Mutating a nanobody against a Bacteroidota STAS domain

The target was a STAS domain-containing protein from Bacteroidota, possibly just one domain of it: MALTITRQENTFKVEGQLNTATVSNFKTHLVLMLNCLSQITIDIDKVSKIDTSGLDAIKTLYNNAKAWNKHFAIVGEGCKDIYEELRLTSV

The starting binder was a 119-residue nanobody (VHH): QVQLAETGGGLVQPGGARTLSCAASESVDEILDAGWYRQAPGKPRELVAEINSDGNTNYGDSLKGRFTISRDNAANTVNLQMNNLAPEDTALYYCNALLRKRRGLFLYWGQGTQVTVSS

The predicted pose of the binder on its target:
Amino acid sequence: MALTITRQENTFKVEGQLNTATVSNFKTHLVLMLNCLSQITIDIDKVSKIDTSGLDAIKTLYNNAKAWNKHFAIVGEGCKDIYEELRLTSV
Amino acid sequence: QVQLAETGGGLVQPGGARTLSCAASESVDEILDAGWYRQAPGKPRELVAEINSDGNTNYGDSLKGRFTISRDNAANTVNLQMNNLAPEDTALYYCNALLRKRRGLFLYWGQGTQVTVSS
Repeated sequence: MALTITRQENTFKVEGQLNTATVSNFKTHLVLMLNCLSQITIDIDKVSKIDTSGLDAIKTLYNNAKAWNKHFAIVGEGCKDIYEELRLTSV
Repeated sequence: QVQLAETGGGLVQPGGARTLSCAASESVDEILDAGWYRQAPGKPRELVAEINSDGNTNYGDSLKGRFTISRDNAANTVNLQMNNLAPEDTALYYCNALLRKRRGLFLYWGQGTQVTVSS
């Protein structure tokens, strides 16, 4: 159930699972970072599972980035699920 | 690194027309959602038009049907046709897009193109 976030410059490498037990800390930390920085990249290559709450948290970050005029990126093997969720909630 | 580039700005007389174009600096697999926004000096950035991957559009309240957003999938660009321009349309116009490339999803803003309406 552990989730770790390691920062390298504006890239945040996430390891573990994004679920109801871990998502609150993930969202709080990255929303703060997004507010403070002009851009962030979230690397999900080591995320083994993302449930609906994790997808909702990523959608929140995307919406905040758009509203705050920030650049935002998700990279890694789990992007297909995120891509489909963002398409369903576009504009 | 992918960047967005806006073109088509410049000086125009009242009543005139302009087409703004937004393109990625390198090829991407898909442009998902895209939009045009504008910011006049001392004002917040406001929505002008947006278009999703299905082609559905949404426009800012104050544009009175003068502006049309469209997607050119062959050129991989998103264009804003502006008609009957007035001094209140003077602003820096920004493109925003959600892009897919390789193993990534990218939300980027362009640097903006100035449109100035004056006689």

The site comprised the target's H71 to V75 strand, helical residues including Y62, K66, Y83 and R87, and nearby loops ending at V91. The binder's CDR3 ran along the strand, with L105, R103 and L107 hydrogen-bonding backbone to backbone with target I74, G76 and F72, while CDR1, CDR2 and the framework added contacts around it. Numbering is sequential along each chain rather than by an antibody scheme, and all mutations are in the binder. Nothing here was made or tested; structures and binding effects alike were computed.

With N52D in CDR2 and R100Y in CDR3, predicted affinity increased in the first trial. R100 had found no stable partner, whereas the tyrosine lay against target K80, and position 52 gave up a faint contact with target S90 and V91. An aromatic ring probably suited the lysine better than another positive charge did, though the mutations were not separated. Both were carried forward.

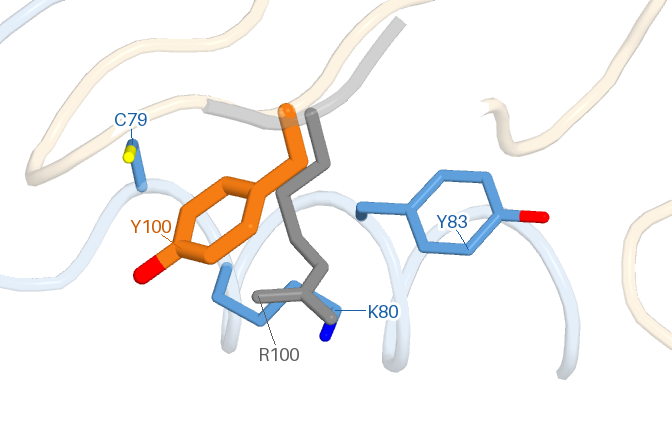
R100Y near target C79, K80 and Y83, with the old side chain in gray, the new one in orange and target residues in blue. The close-ups each come from a single predicted structure, whose polar contacts are dashed; the description keeps to bonds found in a majority of the models.

Given L98R and Y108T in CDR3, the binder was predicted to bind about as readily as the best design so far. R98 kept the leucine's contact with target Y62 but not Y83, and the small T108 only grazed target H71, where the tyrosine had rested. These losses apparently cost little, and neither mutation was kept.

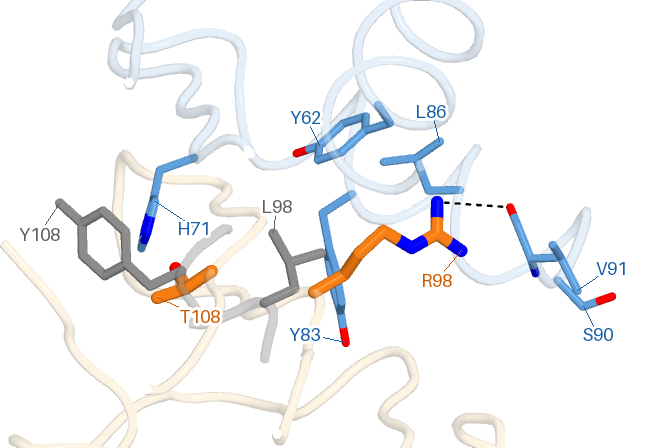
L98R and Y108T with target Y62, H71, Y83, L86, S90 and V91.

For predicted binding, L105I with L107F in CDR3 was beneficial. Both positions retained their backbone hydrogen bonds. I105 added target I82 to the leucine's contacts with C79 and Y83, while F107 occupied the same pocket as L107, among target Y62, A65, K66 and F72. The branched isoleucine and larger ring may have filled these mostly nonpolar spaces more snugly. This became the best design so far.

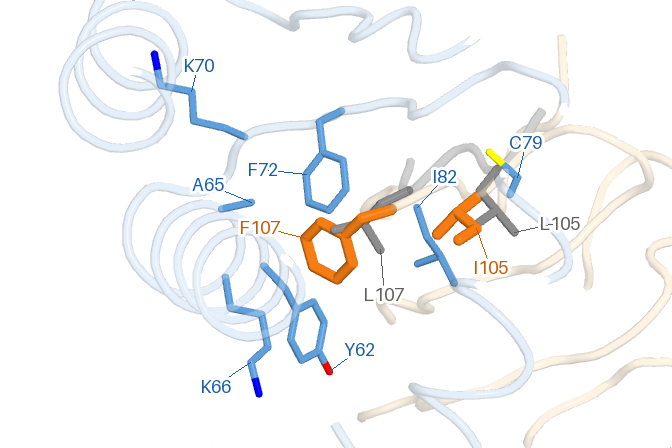
L107F and L105I with target Y62, A65, K66, K70, F72, C79 and I82.

With E30Y in CDR1 and R103M in CDR3, expected affinity stayed about level. Y30 still touched target Y83 and R87, but without the glutamate's hydrogen bond and salt bridge. M103 lost the salt bridges to target D45 and E77 while keeping the backbone bond to G76. The charge pairs thus seemed dispensable, but the variant was not adopted.

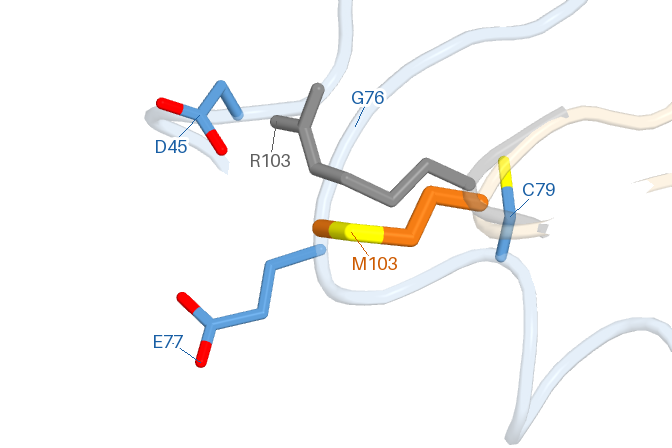
R103M with target D45, G76, E77 and C79.

Carrying D33I in CDR1 and L98W in CDR3, the binder was modelled as binding much as before. The tryptophan reached beyond target Y62 to I58, F72, L86 and V91. However, I33 could not hydrogen-bond to Y62 as the aspartate had, and binder E30 lost its polar contacts. Gains and losses may have cancelled, and the best design so far stood.

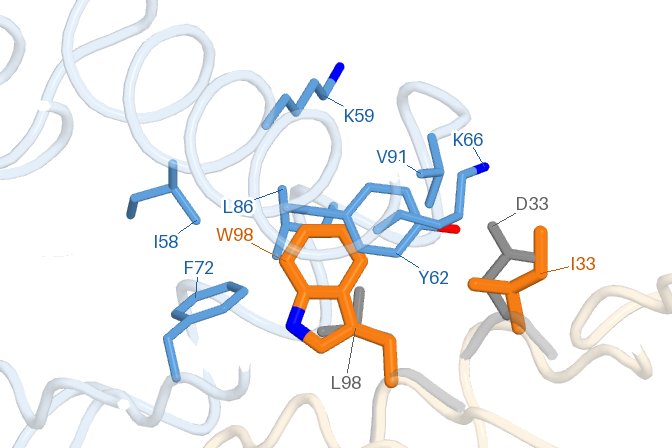
L98W and D33I with target I58, K59, Y62, K66, F72, L86 and V91.

For predicted binding, D52T with Y100E was harmful. T52 lost a hydrogen bond that D52 made to target S90 in the best design so far, and E100 only brushed target K80 and Y83, where the tyrosine had sat closely. Either loss could have been responsible, and the pair was discarded.

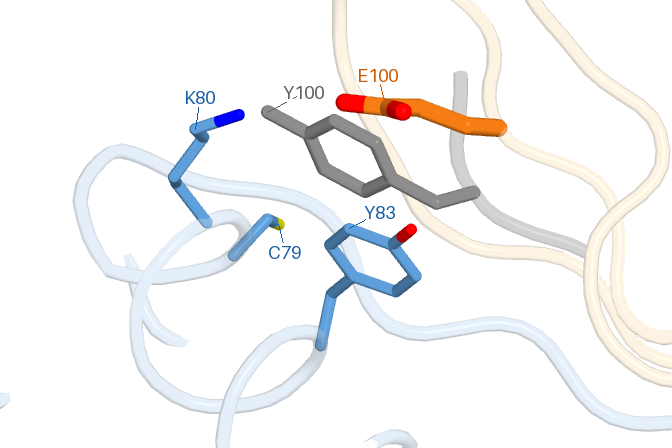
Y100E with target C79, K80 and Y83.

With Y100Q and R103S, computed affinity decreased. Glutamine also failed to reproduce the ring's contact with target K80 and Y83. S103 lost the arginine's salt bridges and, unlike methionine, the backbone bond to target G76 too. New bonds from CDR2 to target R87 apparently did not compensate, and neither mutation was retained.

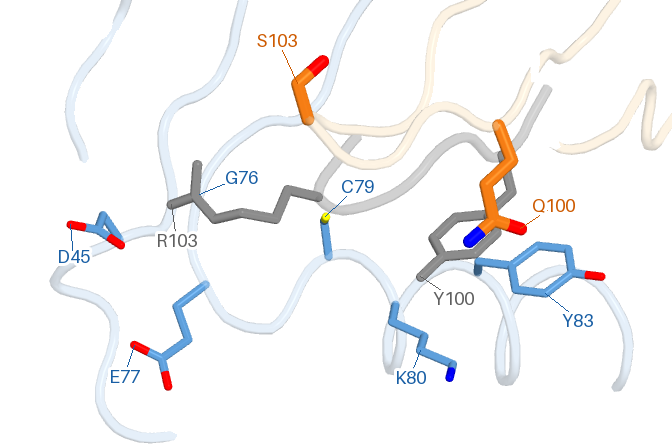
R103S and Y100Q with target D45, G76, E77, C79, K80 and Y83.

Bearing D54Q in CDR2 and F106S in CDR3, the binder was expected to bind about as well as before. Q54 turned a marginal contact into a hydrogen bond to the backbone of target R87, though binder D33 lost its bond to target Y62. S106 still met target A73, suggesting that a ring was unnecessary there. The pair was set aside.

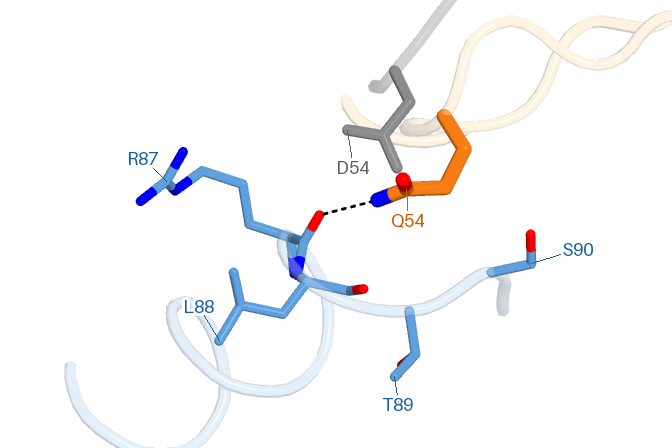
D54Q with target R87, L88, T89 and S90.

For modelled binding, Y100E with G104R in CDR3 was very harmful. This time E100 formed a salt bridge with target K80, but it lost Y83, as did binder E30. R104 pressed against target V75, which the glycine had hardly reached. Losing the ring probably hurt, and a side chain at 104 may have strained the loop as well. Both were dropped.

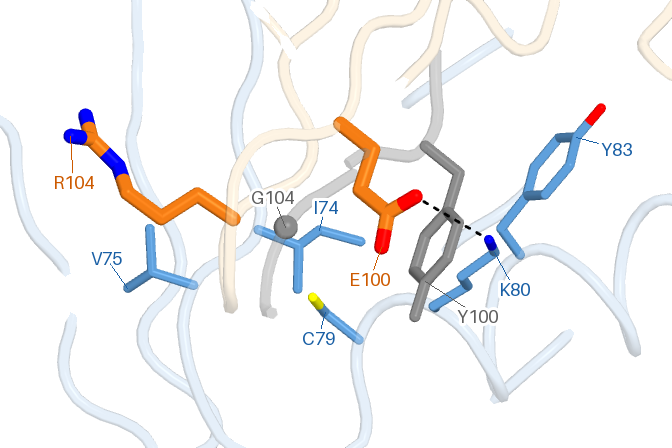
Y100E and G104R with target I74, V75, C79, K80 and Y83.

With I105N and Y108N, predicted affinity fell sharply. N105 kept the backbone bond to target I74 and gained a bond to the backbone of C79, but lost the nonpolar contacts with C79 and I82. N108 hydrogen-bonded to target H71 in place of the ring contact. Since threonine had been tolerated at 108, a polar amide in the hydrophobic space at 105 seemed the likelier cause. Neither was kept.

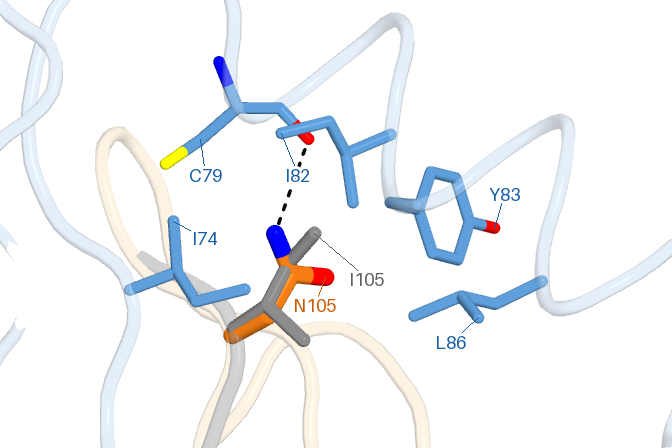
I105N with target I74, C79, I82, Y83 and L86.

Given L32Q in CDR1 and F107E, the binder was predicted to bind far less readily. No reliable bound arrangement emerged, so the new contacts were unknown. L32 had rested on target Y83 and R87, and F107 had filled the pocket by target Y62 and F72. Burying a charge there would probably be costly, although L32Q may have contributed. The variant was abandoned.

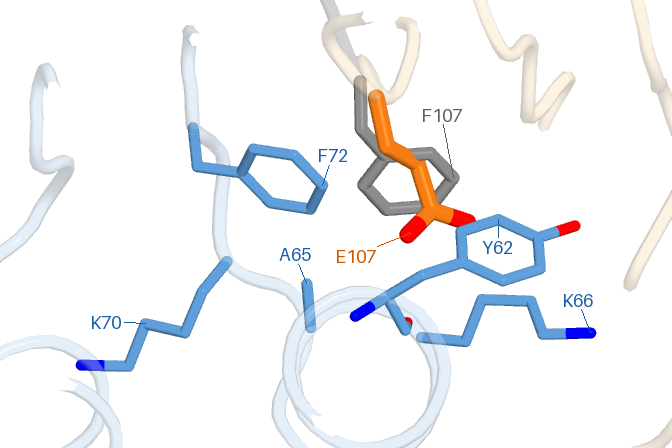
F107E, with the variant laid onto the earlier design's pose, beside target Y62, A65, K66, K70 and F72.

For expected binding, S53D in CDR2 with F107L was detrimental. S53 had only skimmed target R87, and the aspartate sat near the like charge of target E84. L107 touched the same pocket residues as phenylalanine, perhaps less fully, and binder E30 lost hold of target Y83. Repulsion and a looser fit were both plausible causes, and neither mutation survived.

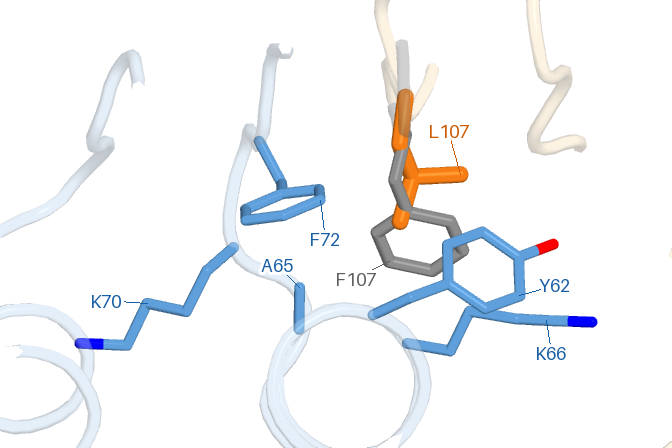
F107L with target Y62, A65, K66, K70 and F72.

With S53Y and R103D, modelled affinity hardly moved. Y53 made fuller contact with target R87, while binder E30 lost its salt bridge to that residue. D103 gave up the bridges to target D45 and E77 but held the backbone bond to G76. Tolerance of a reversed charge suggested that the backbone mattered more here. The best design so far was unchanged.

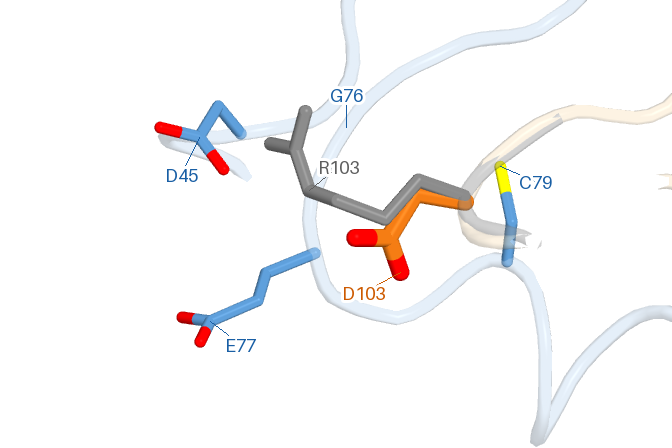
R103D with target D45, G76, E77 and C79.

Carrying D33E and Y100R, the binder was predicted to bind less readily. The longer E33 kept the hydrogen bond to target Y62 and added a salt bridge to K66. R100, however, lost target K80 and only grazed Y83, from which binder E30 and L32 also withdrew. Removing the tyrosine again seemed the likely cost, and the pair was rejected.

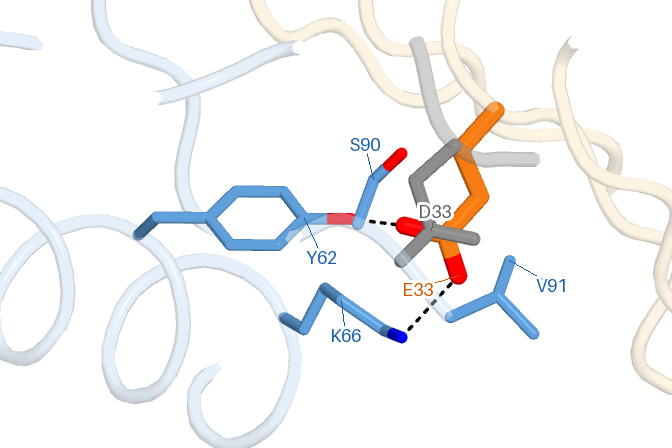
D33E with target Y62, K66, S90 and V91.

For computed binding, R103Y with Y108H made little difference. Y103 traded the salt bridges for contact with target E77 and preserved the backbone bond to G76, while H108 touched target H71 more lightly than tyrosine had. Both positions again appeared permissive, and neither mutation was taken up.

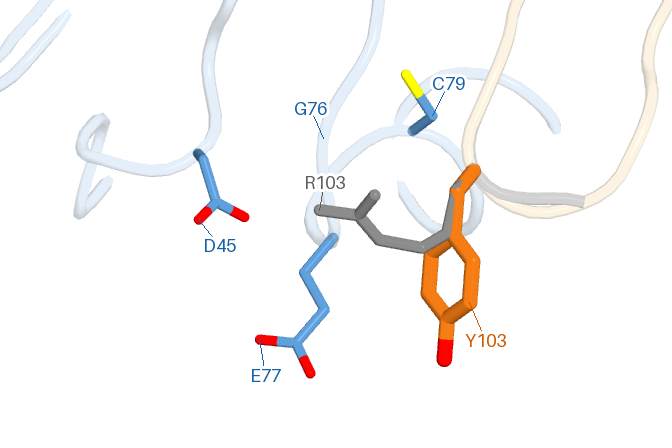
R103Y with target D45, G76, E77 and C79.

With G104V and F107L, expected affinity declined. V104, like arginine earlier, leaned on target V75, and binder E30 again lost target Y83. L107 kept the phenylalanine's partners. A less well filled pocket or the loss of glycine's flexibility could explain the decline, and both mutations were left behind.

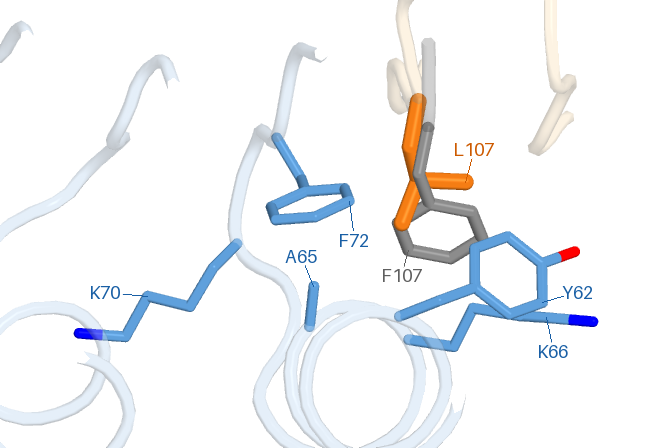
F107L with target Y62, A65, K66, K70 and F72.

Given D33N and the CDR3 mutation K101R, the binder was predicted to bind more readily. N33 lost the aspartate's hydrogen bond to target Y62 and lay only loosely near Y62, T89 and V91. Neither lysine nor arginine at 101 had a lasting target contact. Binder E50 and D52 gained contacts with target V91, including a bond from D52 to its backbone, but the mutated residues' own contacts did not explain the gain. Both mutations were kept.

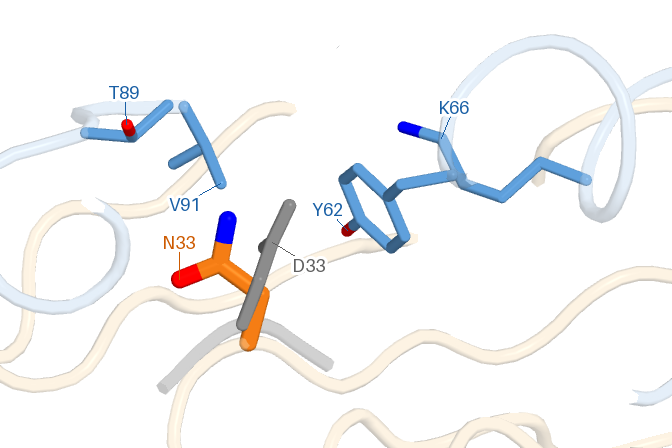
D33N with target Y62, K66, T89 and V91.

That design was the best overall. It combined D33N, N52D, R100Y, K101R, L105I and L107F, had a confidently modelled interface, and was predicted to bind far better than the start: QVQLAETGGGLVQPGGARTLSCAASESVDEILNAGWYRQAPGKPRELVAEIDSDGNTNYGDSLKGRFTISRDNAANTVNLQMNNLAPEDTALYYCNALLYRRRGIFFYWGQGTQVTVSS

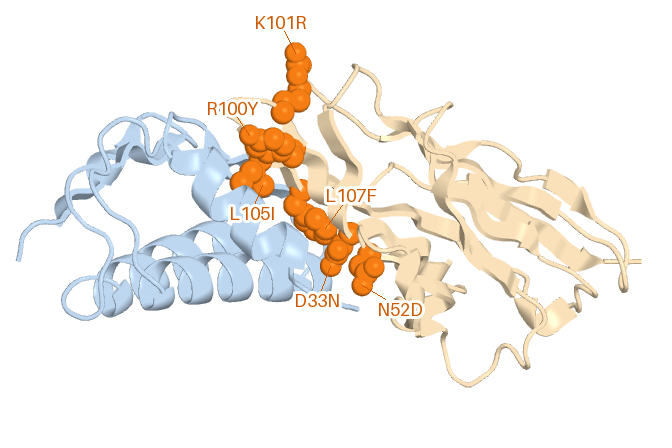
The whole final complex, with the target in pale blue, the binder in pale orange and side chains that differ from the start as orange spheres.

For this target, the predictions favored a CDR3 whose backbone at 103, 105 and 107 paired with target G76, I74 and F72. They favored phenylalanine at 107 in the pocket by target Y62 and F72, a branched hydrophobe at 105 against target C79, I82, Y83 and L86, and tyrosine at 100 beside target Y83. Around that core, the best design placed E30 and L32 against target Y83 and R87, E50 against K66, D52 against V91, and W109 against H71, with a neutral asparagine at 33.

Binder positions 98, 103, 106 and 108 tolerated varied side chains, and extra salt bridges or hydrogen bonds were no guarantee of better predicted binding. The predictions argued against polar or charged residues at 105 and 107 and against removing the ring at 100, and more tentatively against replacing G104 or placing an acid at 53 near target E84. Because mutations were always tried in pairs, each of these preferences remained an inference.